# Nanobody mutations at the interface with Lmo1659

The target is the bacterial protein Lmo1659.

Target sequence: MITYYFNNKADDKGRHEVHERTCRYLPENKTEIGVFSSCQDAIRQAKLQHFQKEFDGCFWCSRSCHKG

Starting nanobody, numbered sequentially along the chain: QVQLVESGGGLVQPGGSLRLSCAASGFTAGYYWSTWVRQAPGKGPEWIATIGNSGNPYYADSTKGRFTISRDNAKNTLYLQMTSLKPEDTALYYCARLELGDDPHGDKIYRGPGTQVTVSS

Predicted structure:
């Protein structure tokens, strides 16, 4: 299990990228989601915490959740 | 049709307790992540707690140790037990369900109208 964060800045499609704590591309301007065993569960919790936001997995650390 | 209806709100003195209920109806059999959220006048929504499909709870730091999320699957009801209430807990409290699918990007969120909690001496 590992801490997940989302980038406070949305990408060009309006999605906030989700990263593991150890991701090389972890943004400085981020919000903690919590501790999860998968990016799928991190995204689910982020959606419940932030109803108005959309999320995407980081291409590098959360590839299985990445839509692009 | 699906529906979430909250109840149990009201006026309570500081230090008091309330139990909120969220009755669910019309939902298909399956697993849902369920959450409580509150919104005070003039503020954005604030997440309180989530209970996942395995029953493991997660809590916001602001209410951790004072609020307990639980559910009764036989009654299809979600609960929030609130203790040691403070004036800053005054808000509209509502529940939400995230319907779990294969792809979290496609999961649907359902939300109730809320129940008012007012903490004042």
């Amino acid at each position: 299990m590992i801490t997940y964060y989302f980038n406070n800045k949305a990408d060009d499609k309006g999605r906030h990228e989700v990263h593991e704590r150890t991701c090389r591309y972890l943004p400085e301007n981020k919000t903690e989601i919590g501790v999860f065993s998968s990016c799928q569960d991190a995204i689910r919790q982020a959606k419940l915490q932030h109803f108005q936001k959309e999320f995407d997995g980081c291409f590098w650390c959360s590839r299985s959740c990445h839509k692009g | 049709q699906v529906q979430l209806v909250e109840s149990g709100g009201g006026l309570v003195q500081p230090g008091g307790s309330l139990r909120l209920s969220c009755a669910a109806s019309g939902f298909t059999a399956g697993y849902y992540w369920s959450t409580w959220v509150r919104q005070a006048p003039g503020k954005g929504p604030e997440w309180i707690a989530t209970i996942g499909n395995s029953g493991n709870p997660y809590y916001a730091d602001s209410t951790k140790g004072r609020f307990t999320i639980s559910r009764d699957n036989a009654k299809n009801t979600l609960y929030l037990q609130m203790t040691s209430l403070k004036p800053e807990d005054t808000a509209l409290y509502y529940c939400a369900r995230l319907e779990l699918g294969d792809d979290p990007h496609g999961d649907k969120i359902y939300r109730g109208p809320g129940t008012q909690v007012t903490v004042s001496s």

Every structure and binding outcome here comes from computation, not from experiment.

## The CDR loops along the target's helix

Step 1: should the binder carry T50A, Y58S and G106D, its affinity is predicted to fall. In the parent, here the starting design, binder T50 hydrogen-bonds to target Q45, while Y58 grazes target V35 and F36 and G106 grazes target K47. Alanine cannot keep that hydrogen bond, which may matter, but the variant has no reliable pose to confirm it.

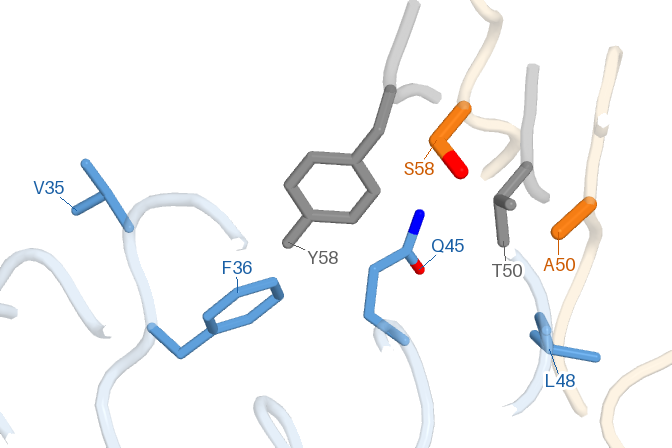
Y58S and T50A near target V35, F36 and Q45, with old side chains gray, new ones orange and target residues blue. Throughout, dashed lines are the polar contacts of just the one model drawn; the text counts only contacts that most of the models share.

Step 2: A96Y, L98K and H105Q are together predicted to be unfavorable for binding. Binder A96 lies against target F51, L98 against target R44 and L48, and H105 hydrogen-bonds to the target backbone at F55 and C65. The variant's placement is uncertain, but tyrosine may crowd F51, and lysine would bring a positive charge beside R44.

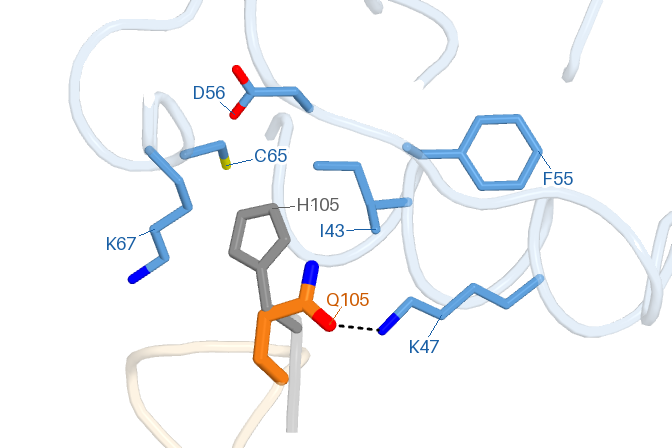
H105Q near target F55, D56, C65 and K67.

Step 3: with W33Q and H105E in place, the modelled binder underperforms the parent and has no dependable pose. Binder W33 spans target D41, R44, Q45 and L48, a surface glutamine probably covers poorly. Glutamate, unlike histidine, cannot ordinarily donate a side-chain hydrogen bond to the target backbone.

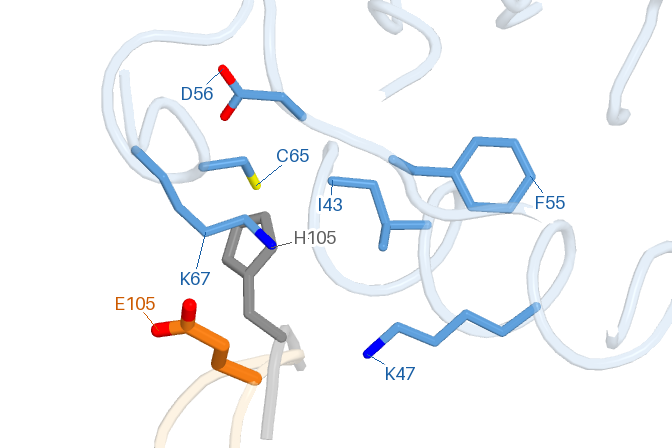
H105E beside target F55, D56, C65 and K67.

Step 4: if the binder takes T35N and G101A, its affinity is expected to drop. Binder T35 rests on target L48, and the G101 backbone hydrogen-bonds to target R44. The new contacts are unresolved; asparagine may be too polar for the leucine, and alanine may restrict the loop.

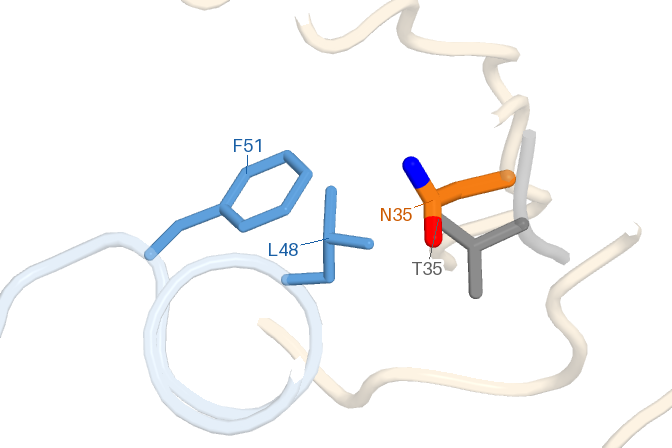
T35N near target L48 and F51.

Step 5: T50Q, Y58I and D107Q are computed to be strongly unfavorable. Neutral glutamine cannot preserve the salt bridge from binder D107 to target R44, and a longer side chain at binder position 50 may misalign the hydrogen bond to target Q45. Without a trustworthy pose, neither explanation is established.

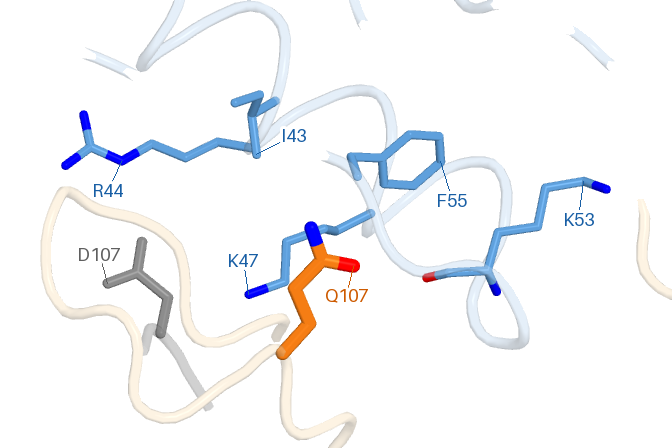
D107Q overlaid on the parent's pose, near target R44 and K47.

Step 6: with W33F, L100F and I109T, the binder is predicted to fall far behind the parent, and its position is unclear. Binder L100 normally meets target R44, and I109 meets target K47 and F51. A smaller ring at 33 and a polar threonine at 109 plausibly reduce nonpolar packing.

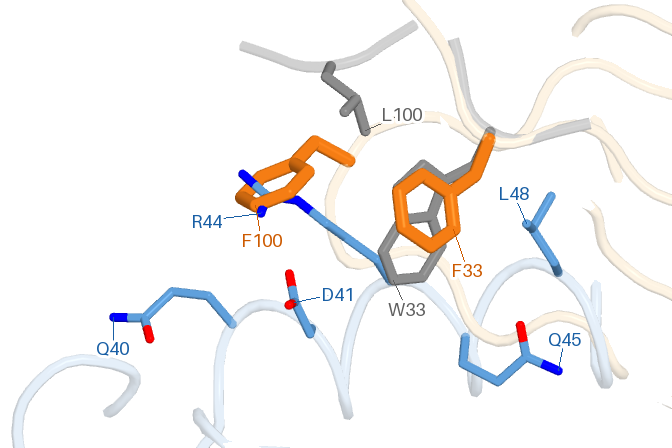
W33F and L100F on the parent's pose, near target D41, R44 and L48.

Step 7: should the binder carry W33R and I109D, its predicted affinity falls sharply. Both mutations put charges where hydrophobic side chains cover target L48 or F51. Target D41 and K47 offer opposite charges nearby, but no credible complex emerges, suggesting that charge pairing does not replace the packing.

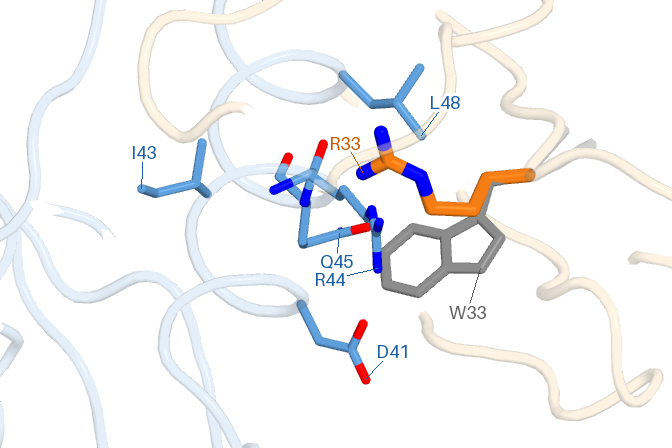
W33R on the parent's pose, near target D41, R44, Q45 and L48.

Step 8: L98G with H105N is highly unfavorable for modelled binding. Glycine removes the binder side chain lying on target R44 and L48, and asparagine may be too short for histidine's bonds to the target backbone. The variant cannot be placed reliably.

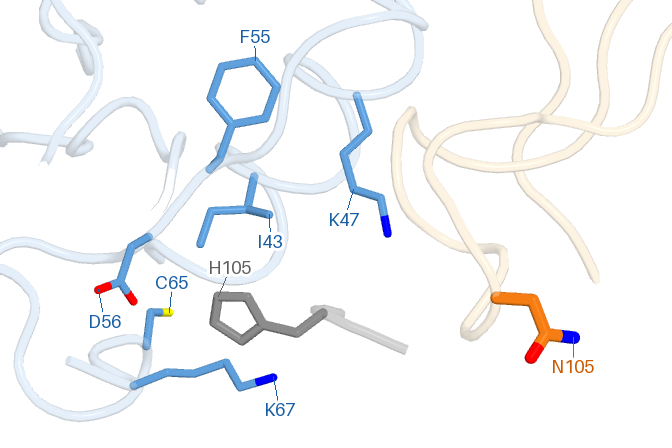
H105N on the parent's pose, near target F55, D56 and C65.

Step 9: with H105R and D107W in place, the binder is expected to do far worse than the parent. Both side chains grow, and the binder loses its acidic partner for target R44 while adding a positive charge near target K67. Crowding or repulsion is plausible, though the geometry is undetermined. The starting design remains the parent.

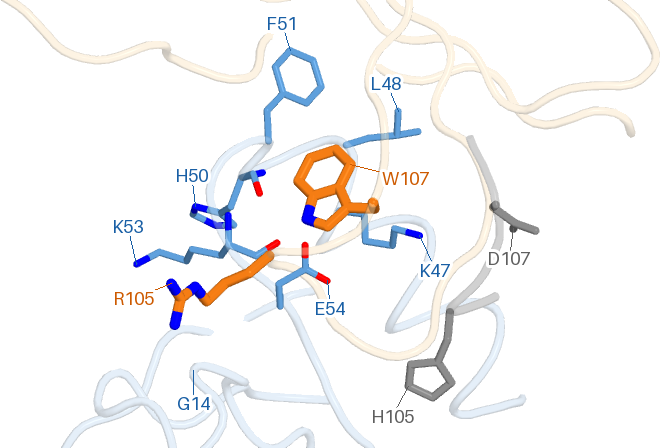
H105R and D107W on the parent's pose, near target K47, F51 and K53.

## The CDR2 flank and the CDR3 contacts

Step 10: should the binder carry N56T and Y58L, its affinity is predicted to rise. Where binder Y58 only grazes target V35 and F36, L58 packs against target F36 and Q45. Binder position 56 has no stable contact before or after, so the leucine's fit is the likelier cause, although it is not tested alone. Both mutations are carried forward.

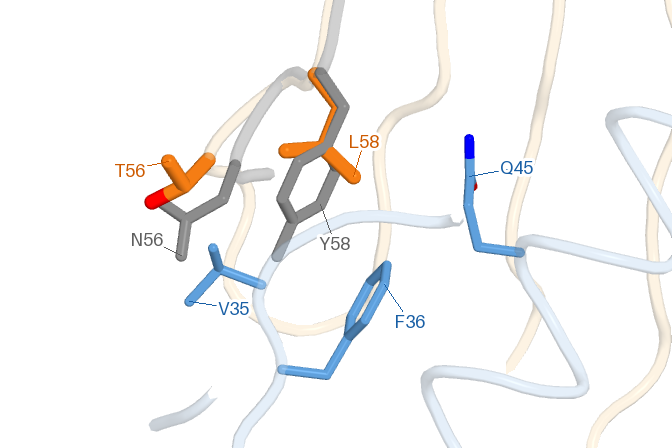
Y58L and N56T with target V35, F36 and Q45.

Step 11: L98W, P104T and I109P are predicted to be very unfavorable, leaving the parent unchanged. Binder P104 sits on target Q40 and I43, and its backbone hydrogen-bonds to target K47. No firm pose results; removing one proline and adding another may reshape CDR3, and tryptophan may overfill the space beside target R44 and L48.

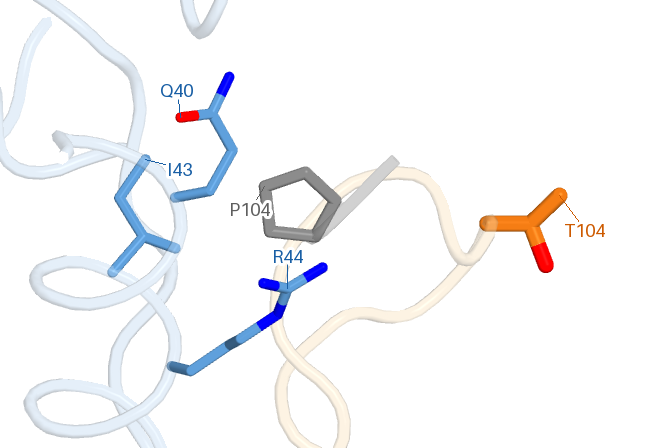
P104T on the parent's pose, near target Q40, I43 and R44.

Step 12: with T50V, L100M and D107R, the modelled binder trails the parent badly and lacks a reliable placement. Valine resembles binder T50 in shape but has no hydroxyl to offer target Q45. Arginine at 107 would face target R44 with a like charge. Either could contribute, and the set is dropped.

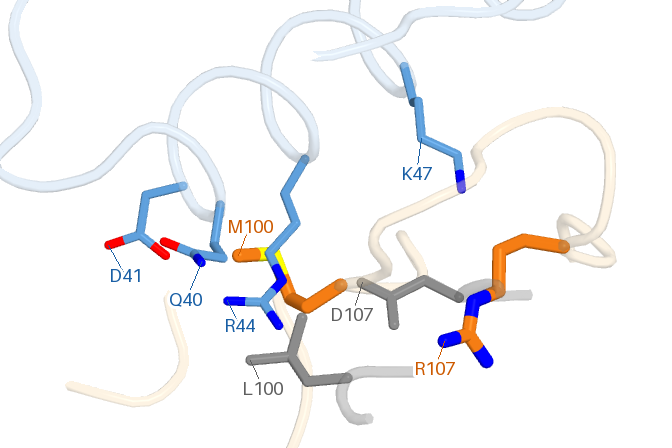
L100M and D107R on the parent's pose, near target R44 and K47.

Step 13: if the binder takes L58M, its computed affinity holds about steady. Methionine contacts target F36 and Q45 just as leucine does, suggesting that either medium-sized hydrophobic side chain suits this edge. The parent keeps L58.

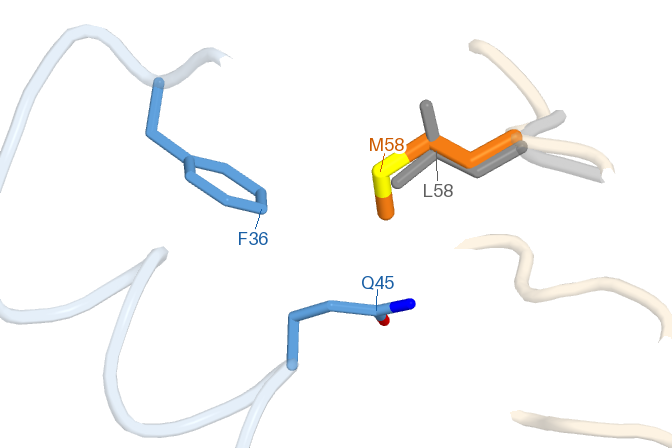
L58M beside target F36 and Q45.

## The CDR1 and CDR3 periphery

Step 14: Y31N with Y32P is predicted to be favorable, and the pair joins the parent. Neither binder position touches the target consistently, before or after, and binder W47 loses its packing against target Q45. The contacts do not explain the gain; proline might stiffen CDR1 next to binder W33.

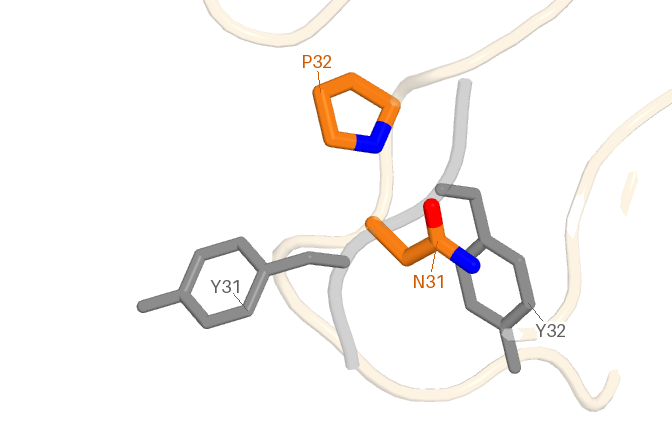
Y31N and Y32P, with no target residue close enough to draw.

Step 15: with P57T, D102P and I109L in place, the binder is predicted to outbind the parent. Binder L109 keeps isoleucine's contact with target F51 but not with K47, while binder positions 57 and 102 have no stable contact. Elsewhere, binder W47, D107 and R111 gain packing against target Q45, R44 and F51, respectively, and D107 loses its backbone hydrogen bond to target K47. These scattered changes suggest that the interface settles differently, with no single mutation clearly responsible. All three are retained.

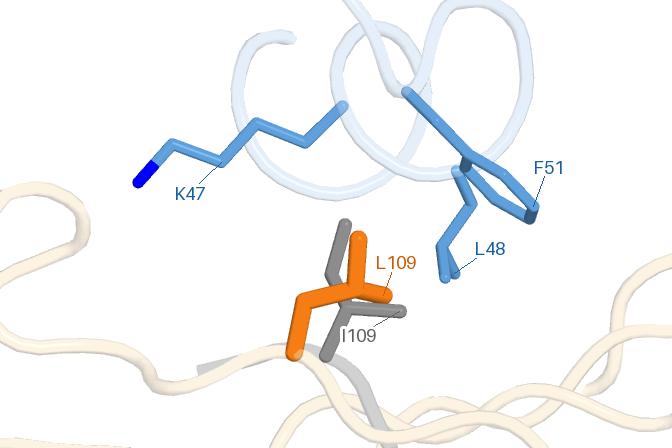
I109L near target K47, L48 and F51.

Step 16: should the binder carry D107L, its modelled affinity rises, and this variant becomes the parent. The salt bridge to target R44 disappears, and leucine only brushes target R44 and K47. Instead, the backbones of binder G101 and P102 gain hydrogen bonds to R44. Binder L58 and L100 lose their packing against target Q45 and R44, respectively, and H105 loses a hydrogen bond to target D56. Removing the aspartate may free R44 to engage the loop backbone; a salt bridge can be worth little once the cost of stripping water from its charges is paid.

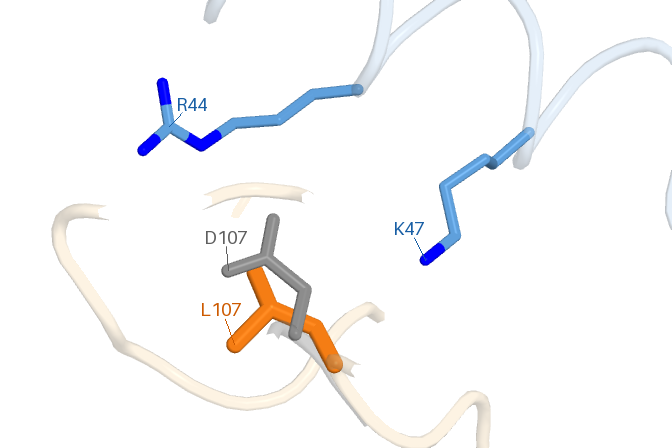
D107L beside target R44 and K47.

Step 17: G106T, L107D and K108T are computed to be unfavorable and are not kept. Binder D107 recovers its salt bridge to target R44, and the L58, L100 and H105 contacts return, but binder P102 loses its backbone bond to R44. Neither threonine holds a target contact. This reversal agrees with step 16, although losing the flexible glycine may also contribute.

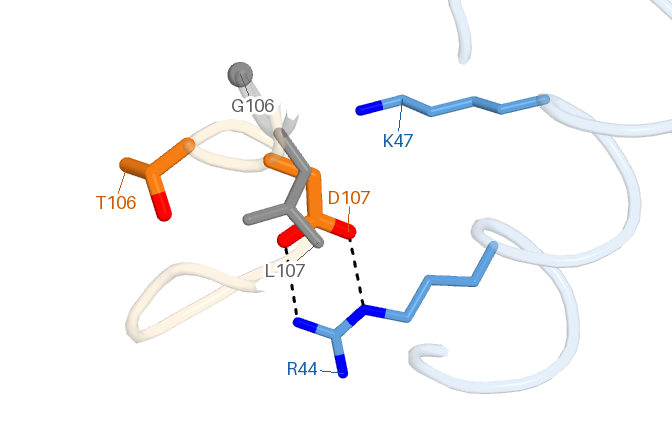
L107D and G106T near target R44 and K47.

## The interface as a whole

The best design is that of step 16, predicted to bind far better than the start and with a confidently modelled interface. It carries Y31N, Y32P, N56T, P57T, Y58L, D102P, D107L and I109L.

Final sequence: QVQLVESGGGLVQPGGSLRLSCAASGFTAGNPWSTWVRQAPGKGPEWIATIGNSGTTLYADSTKGRFTISRDNAKNTLYLQMTSLKPEDTALYYCARLELGPDPHGLKLYRGPGTQVTVSS

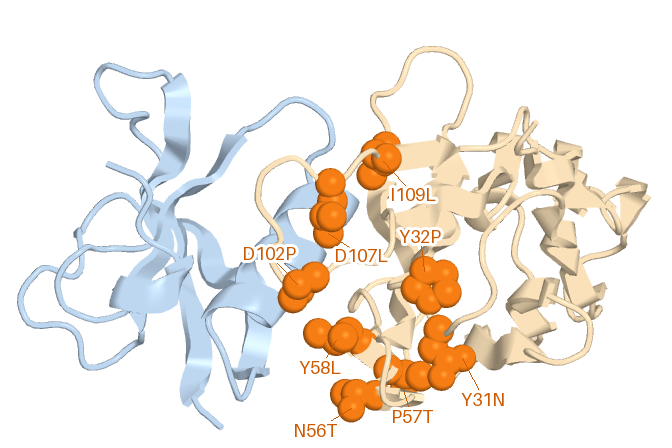
The final complex, with the target pale blue, the binder pale orange and side chains that differ from the start as orange spheres.

The predictions favor a largely hydrophobic cover over the target's helix and the adjoining F51. Binder W33, T35, W47, L98 and P104 lie along the helix, while V37, Y94, A96, L109 and R111 surround F51. Leucine or isoleucine supplies the packing at binder position 109, and leucine or methionine at 58 suits target F36. The favored polar contacts are the binder's T50 hydroxyl to target Q45, H105 to the target backbone, and the CDR3 backbone to target R44 and K47. In the final loop, leucine is preferred to a salt-bridging aspartate at 107.

The predictions disfavor combinations that shrink or charge binder W33 or L98, replace T50 or H105, or put a polar residue or proline at 109. Those mutations all come in groups, so their individual costs are unknown. Overall, the models favor preserving the central contacts and tuning the loop positions around them.